# Reading a minibinder interface through its mutations

The target is a DNA-binding protein from Gammaproteobacteria.

Target sequence: MELIEDRAKLLIKKAGIDNLARSSKIGNSRWKAVLYKGVRMSTNELEVVKKLYPQYSLWLICGDIAPETGQTSPQYDEVNSKLDSHAEG

Starting binder: DSDSEEERRERRKALIELALKFITFVYDRADLSLEVIEKFGALMSEFRSDPSAASSAYESAMQLLQKNLEGEDLEKAEELLRAILKAASA

Predicted complex (target, then binder):
């Protein structure tokens, strides 16, 4: 069973700890603690990641997607980016 | 028939937007553990997937709210949750 923390950690790795520290009120050591030291993340970290990737908000919180509303997942976008190599922007 | 695909899609979109508003509201105002947040996420998904599960999900979500919020914040969160149940049950 995948947890919210597991999905959030994937987005933290995607964004990069240095980028998150520069773009939020949450410092580098806190991001490292959440990612590597098993410290529970709070709603503060979750909100930062959710705002950075608004297209993944439903997936992050509920583990589900609804592409017809623009709500996707990193996996969905990765697969559809490869398939969409023939699509126009 | 009166229920076109567009009408069903619009109802689903409205439900998703309500769920996101609820989650954002509760997360901004409560000191929630990730376990509690995960339970809310699962409950919001149940509202979307199975009308027969919606009443049980509603009762569970209401209990979590009452343990984690109080006062005006609780009242507003309950109002949003009722709107979600009504939308999911329509």
């Amino acid at each position: 069973m995948e947890l919210i923390e597991d999905r959030a950690k994937l987005l933290i790795k995607k964004a990069g700890i240095d980028n998150l520290a520069r773009s939020s009120k949450i410092g580098n050591s806190r991001w490292k603690a959440v990612l590597y030291k098993g410290v529970r993340m709070s709603t503060n970290e979750l909100e930062v990641v959710k705002k950075l990737y608004p297209q993944y908000s439903l997936w992050l919180i509920c583990g589900d997607i609804a592409p017809e509303t623009g709500q996707t997942s990193p996996q969905y976008d990765e697969v559809n980016s490869k398939l969409d190599s023939h699509a126009e922007g | 028939d009166s229920d076109s695909e567009e009408e069903r899609r619009e109802r689903r979109k409205a439900l998703i937007e309500l769920a996101l508003k609820f989650i954002t509201f509760v997360y901004d105002r409560a000191d929630l553990s990730l376990e509690v947040i995960e339970k809310f996420g699962a409950l919001m998904s149940e509202f979307r997937s199975d009308p027969s599960a919606a009443s049980s999900a509603y009762e569970s979500a209401m209990q979590l709210l009452q343990k984690n919020l109080e006062g005006e914040d609780l009242e507003k969160a309950e109002e949003l949750l009722r709107a979600i149940l009504k939308a999911a049950s329509a």

All complexes here are computed models, and the binding outcomes drawn from them are predictions, not measurements.

## L20→A + M44→R

Q: What happens when the binder takes L20→A in helix 1 and M44→R in helix 2?

A: Predicted binding is weaker than for the starting design. Binder L20 originally rests against target S57, and M44 grazes target C62. The mutant cannot be placed reliably, so lost packing or an awkward new charge are only possible causes.

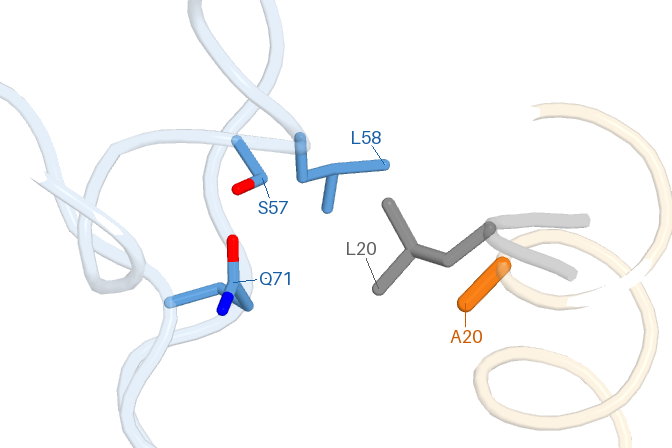
L20→A near target S57, L58 and Q71, overlaid on the earlier pose, with the old side chain gray, the new one orange and target residues blue. Here and below, any dashes link polar atoms that lie close in one sampled model; the text follows the consensus of the predictions, so the two can differ.

## Y27→V + L34→V + E38→Q

Q: How about Y27→V in helix 1, with L34→V + E38→Q in helix 2?

A: Predicted affinity rises sharply, making this the best design so far. Binder V27 keeps the tyrosine's contact with target I61 and trades target T43 and L46 for E47 and K50. Position 34 shifts from target E5 and M41 to I4, S42 and T43, while binder I37 gains target I61. Q38, like the glutamate, touches target L3 and I4 and hydrogen-bonds to the I4 backbone. Smaller side chains may let the helices settle better, though no mutation is tested alone.

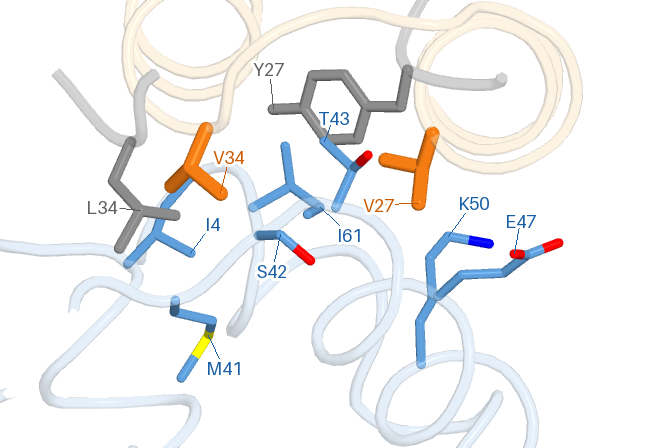
L34→V + Y27→V among target I4, M41, S42, T43, E47, K50 and I61.

## D28→T + I37→F

Q: With those three mutations kept, what does D28→T + I37→F do?

A: It is expected to hurt badly. In helix 2, binder I37 meets the nonpolar target residues I4, L46 and I61, whereas F37 reaches only target T43, suggesting that the ring fits poorly. In helix 1, T28 removes a negative charge beside target E47 but also gives up most of that contact.

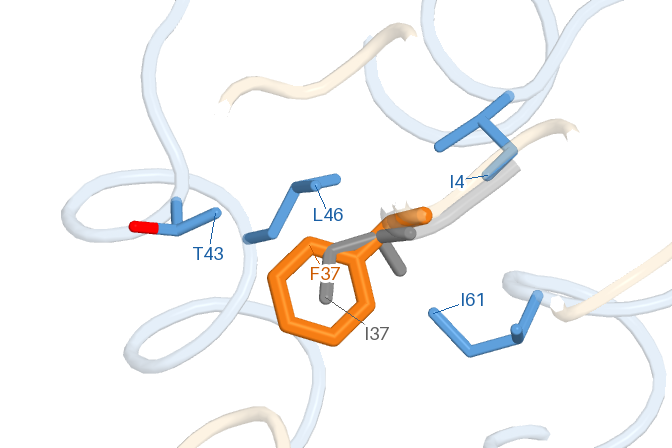
I37→F with target I4, T43, L46 and I61.

## G41→V + R48→Y

Q: How does helix 2 respond to G41→V + R48→Y?

A: The mutant is a much poorer predicted binder. In the best design so far, G41 skims target I61 and C62, and R48 forms a salt bridge with target D64. Valine may crowd a close approach and tyrosine lacks the charge, but no dependable complex emerges to show either effect.

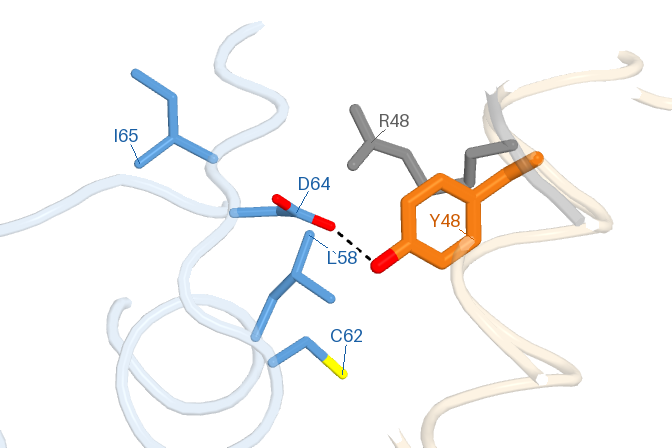
R48→Y near target L58, C62, D64 and I65.

## K13→I + I23→L

Q: What do you expect from K13→I + I23→L, both in helix 1?

A: Predicted binding is about the same, and the mutant is set aside. Binder I13 touches target E68 as well as T69, the lysine's partner. L23 keeps target I61 but loses C62. The effects may cancel, or both may be small.

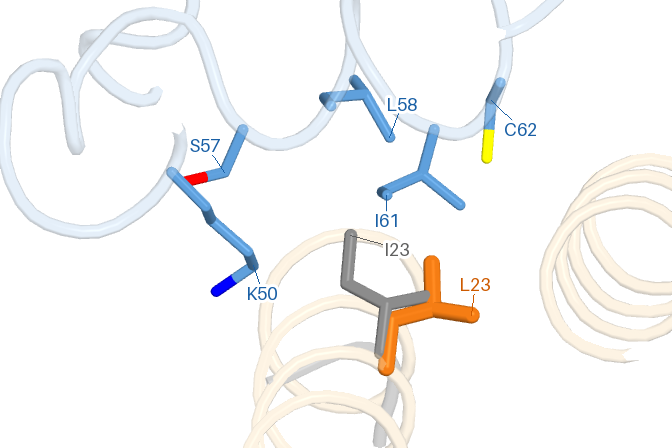
I23→L with target K50, S57, L58, I61 and C62.

## K13→I + T24→D + G41→A

Q: And if K13→I comes with T24→D + G41→A?

A: Predicted binding is stronger, and all three mutations carry forward. Binder I13 again meets target E68 and T69. In helix 1, D24 turns a hydrogen bond with target K50 into a salt bridge, and binder D28 now pairs with that lysine too. A41 sets a methyl group against target I61, which glycine only skimmed. Together these gains plausibly outweigh the lost contacts of binder L20 with target S57 and binder S45 with target D64.

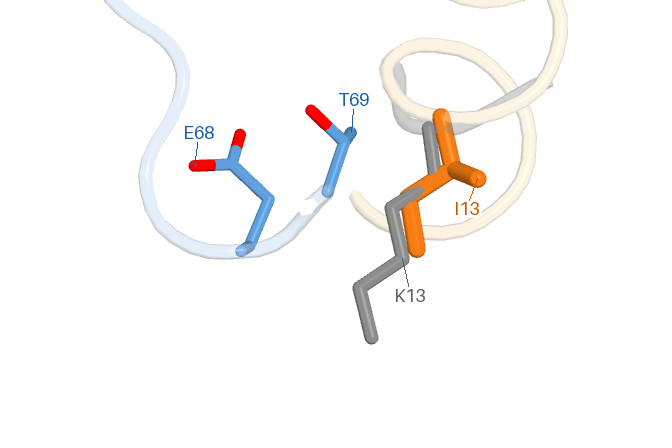
K13→I beside target E68 and T69.

## I16→V + A30→E + L32→V

Q: Where does I16→V in helix 1 lead, combined with A30→E + L32→V in the following loop?

A: Predicted affinity falls. Binder V16 retains target L58, A66 and T69, position 30 still has no steady partner, and position 32 still brushes target T43. These contacts do not explain the drop. Losses elsewhere might: binder V27 leaves target I61, and binder D28 loses its packing with target E47 and its bridge to K50.

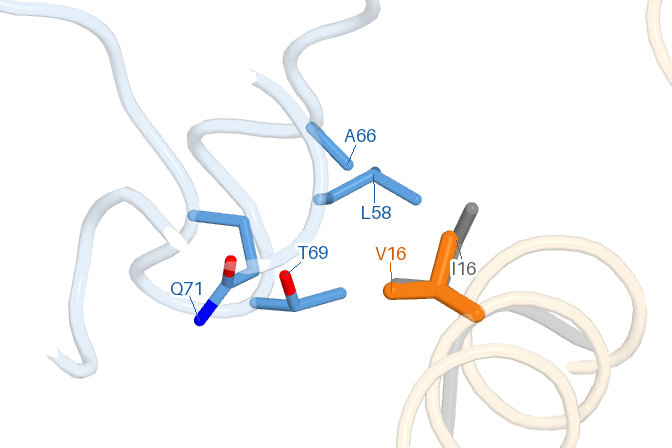
I16→V among target L58, A66, T69 and Q71.

## I23→D + V27→Y + A30→Y

Q: What follows from I23→D + V27→Y + A30→Y?

A: The combination is predicted to weaken binding greatly, and its placement is uncertain. Beforehand, binder I23 lies against target L58 and I61, V27 sits among target L46, E47, K50 and I61, and A30 has no regular partner. Burying aspartate's charge against nonpolar residues is probably costly, and restoring tyrosine at 27 may disturb the fit.

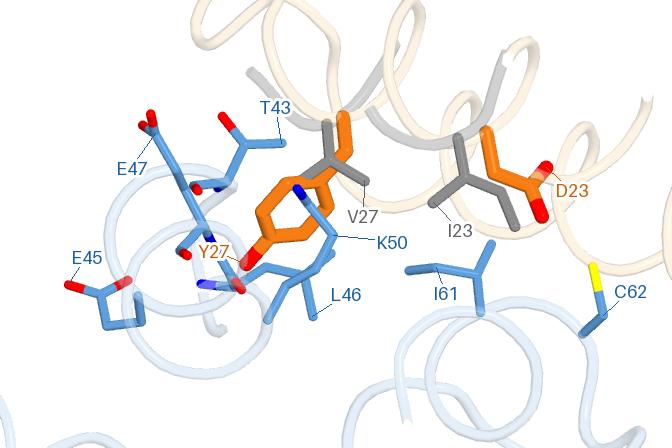
V27→Y + I23→D overlaid on the earlier pose, near target L46, E47, K50, I61 and C62.

## R9→K + L32→H

Q: How does the binder fare with R9→K in helix 1 and L32→H in the loop?

A: Its predicted binding is far weaker, with no trustworthy arrangement on the target. Binder R9 only grazes target E68 before mutation, as L32 does target T43. Such faint contacts leave the size of the loss unexplained.

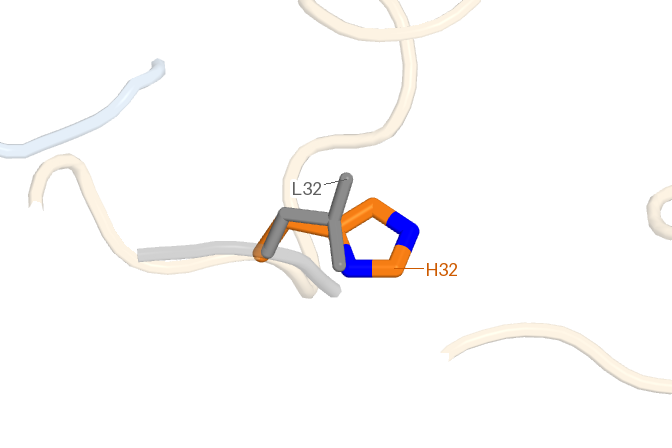
L32→H, with no target residue close enough to be drawn.

## I13→V + E35→L + Q38→F

Q: Which way does I13→V + E35→L + Q38→F move the prediction?

A: Predicted affinity falls steeply. Before mutation, E35 in binder helix 2 forms a salt bridge with target R40, and Q38 hydrogen-bonds to the backbone of target I4. Leucine and phenylalanine side chains can make neither bond, and V13 may reach target E68 and T69 less well. This remains inference, since the mutant's position is unresolved.

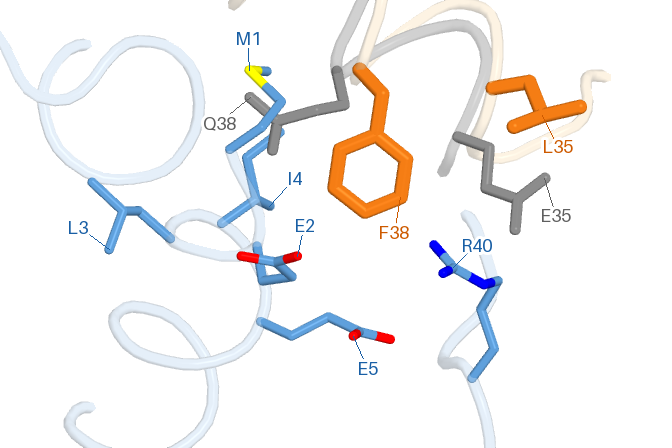
Q38→F + E35→L near target L3, I4, E5 and R40.

## R12→M + L20→T + L32→F

Q: What of R12→M + L20→T in helix 1, plus L32→F in the loop?

A: This is a far poorer predicted binder, and its contacts cannot be assigned. Binder R12 had a salt bridge to target E68 and a hydrogen bond to the backbone of target I65. L20 lay against target L58 and Q71, and L32 brushed target T43. Lost polar bonds, reduced packing or a bulkier loop could each contribute.

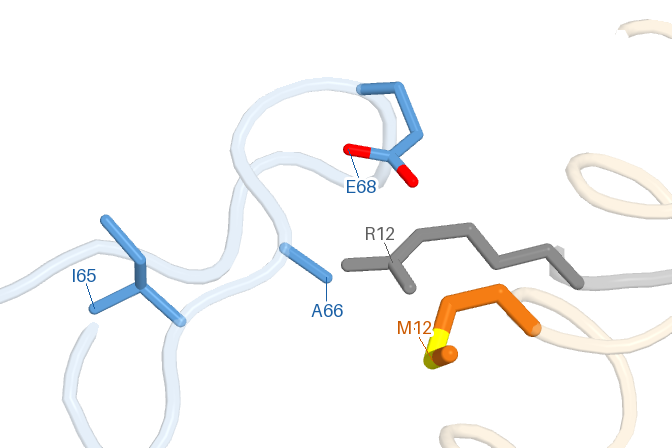
R12→M overlaid on the earlier pose, beside target I65, A66 and E68.

## I16→L + A30→S + L32→N

Q: Does I16→L + A30→S + L32→N help, hurt or change little?

A: It is expected to hurt severely, and no convincing complex results. Binder I16 nestles among target L58, A66 and T69, where leucine's different branching may fit less well. The loop residues hardly engage the target. Still, every mutant so far that replaces binder L32 fares worse, hinting at a structural role, although other mutations always accompany it.

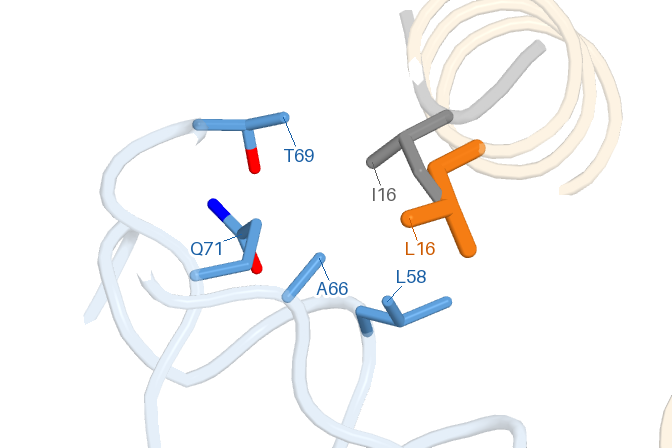
I16→L among target L58, A66, T69 and Q71.

## D1→S + R12→F

Q: Suppose we pair D1→S, at the binder's N-terminus, with R12→F?

A: The pair is predicted to strengthen binding and gives the best design so far. Position 1 has no lasting target contact either way. Binder F12 exchanges arginine's bonds to target I65 and E68 for packing against A66, so those bonds are dispensable here. The ring's nonpolar contact may compensate, but its effect is not separated from that of D1→S.

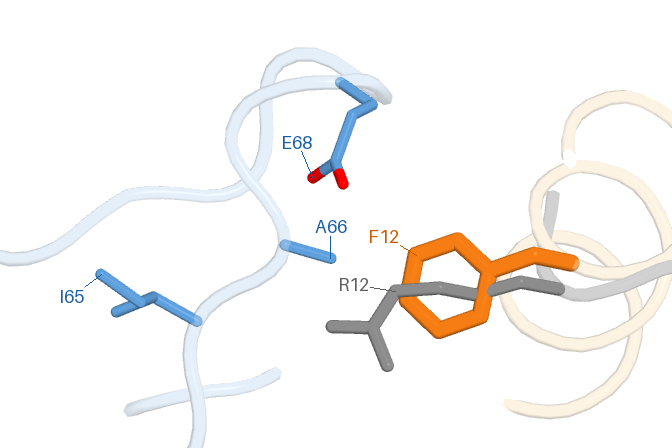
R12→F with target I65, A66 and E68.

## L20→M + D24→S

Q: Building on that design, what does L20→M + D24→S bring?

A: Much weaker predicted binding, with no well-defined placement. Serine cannot reproduce the salt bridge from binder D24 to target K50. Flexible methionine may also sit against target L58 and Q71 less firmly than leucine does.

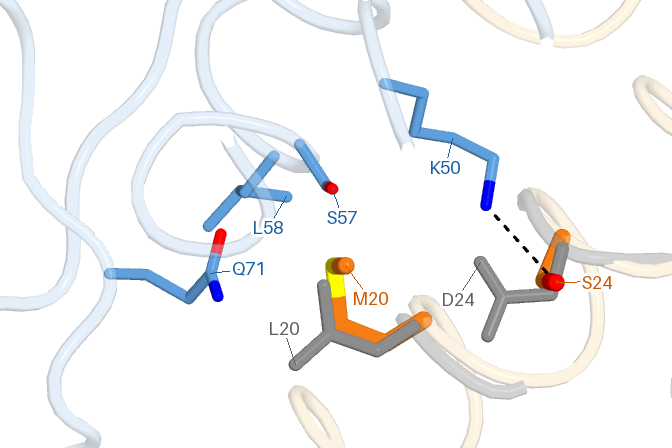
L20→M + D24→S near target K50, S57, L58 and Q71.

## A19→I + V36→T + R48→I

Q: How about A19→I in helix 1, with V36→T + R48→I in helix 2?

A: Predicted affinity is essentially unchanged, so none is kept. Binder I48 replaces the salt bridge to target D64 with packing against target L58 and D64. I19 just reaches target L58, and position 36 remains without a steady partner. Elsewhere, binder S45 regains its hydrogen bond to target D64, while binder I23 loses target L58. Such gains and losses seem to balance.

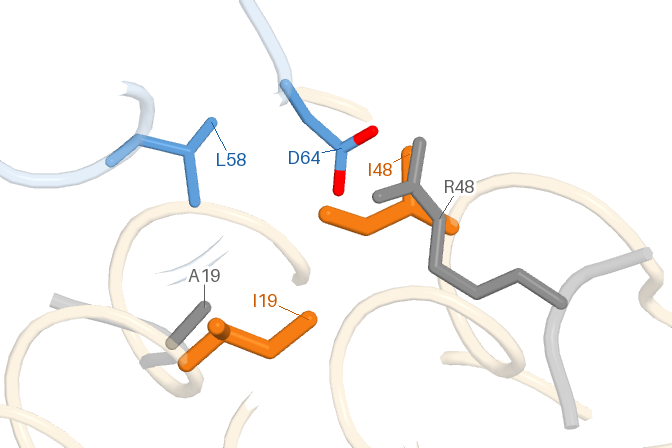
R48→I + A19→I beside target L58 and D64, with the old binder overlaid on the new pose.

## V27→M + A41→F

Q: What happens with the larger side chains of V27→M + A41→F?

A: Predicted binding becomes far weaker. Binder M27 keeps target L46, E47 and K50 but loses I61, while F41 touches target C62 as well as I61. Binder D28 also loses its bridge to target K50, and I37 parts from target I4. The added bulk may shift the helices out of their close fit.

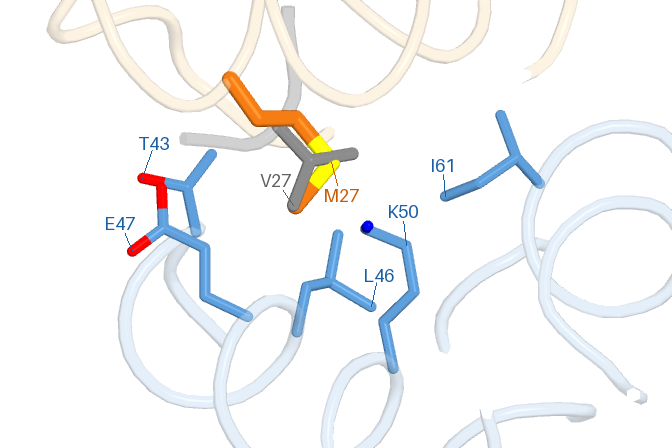
V27→M among target T43, L46, E47, K50 and I61.

## D24→N + A30→R

Q: What would you predict for D24→N + A30→R?

A: Predicted affinity falls a long way. Binder N24 has nearly aspartate's shape but no charge, leaving a hydrogen bond to target K50 in place of the salt bridge. R30 loses alanine's faint contact with target T43, and binder D28 no longer rests against target E47. As with D24→S, the missing charge is a likely contributor, though neither is tested alone.

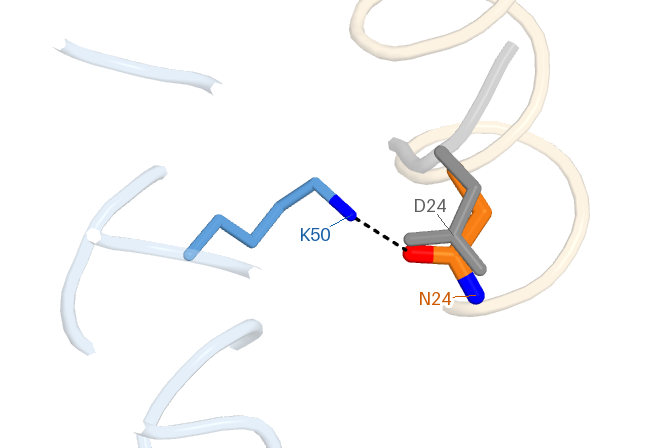
D24→N beside target K50.

## D28→N + Q38→K + R48→K

Q: How does D28→N + Q38→K + R48→K compare with the best design so far?

A: It is a much poorer predicted binder. Binder N28 loses the bridge to target K50. K38 gains one to target E5 but gives up target L3 and the hydrogen bond to the I4 backbone, and binder I37 shifts from target I4 to I61. Since K48 preserves the bridge to target D64, the other losses look more likely to matter.

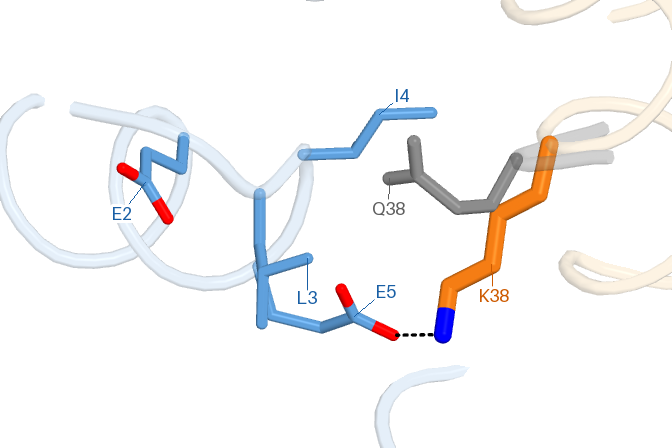
Q38→K with target E2, L3, I4 and E5.

## What the predictions favor

The best design overall carries D1→S + R12→F + K13→I + T24→D + Y27→V + L34→V + E38→Q + G41→A. Its modeled interface is confident, and its predicted binding is far stronger than the starting design's.

Final binder: SSDSEEERRERFIALIELALKFIDFVVDRADLSVEVIQKFAALMSEFRSDPSAASSAYESAMQLLQKNLEGEDLEKAEELLRAILKAASA

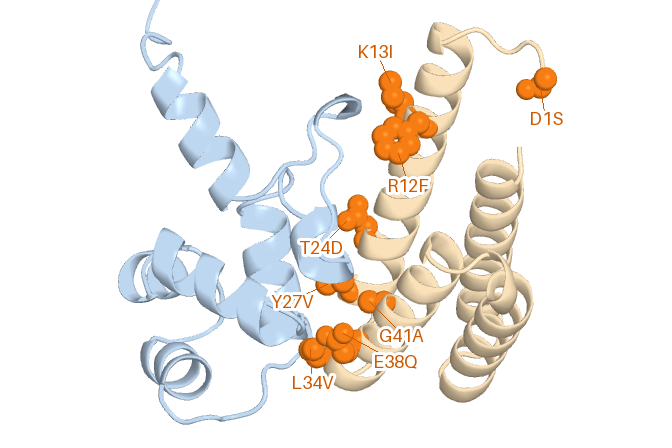
The whole final complex, with the target pale blue, the binder pale orange and side chains that differ from the start as orange spheres.

The predictions favor a nonpolar face on binder helix 1: F12, I13 and I16 over the target patch of L58, A66 and T69, then L20 against target L58 and Q71, and I23 against target L58 and I61. They favor compact side chains nearby, with V27 and A41 against target I61, and V34 and I37 against target I4.

Around this face, they favor acidic binder residues at 24 and 28 to pair with target K50, and glutamine at 38 to hydrogen-bond with the backbone of target I4. Binder R48 pairs with target D64, although a mutant with isoleucine there fares about as well.

The predictions argue against extra bulk at binder positions 27, 37 and 41, charge at 23, loss of charge at 24 or 28, and replacing I16, L20 or L32. Because every mutant combines mutations, each of these preferences is an inference.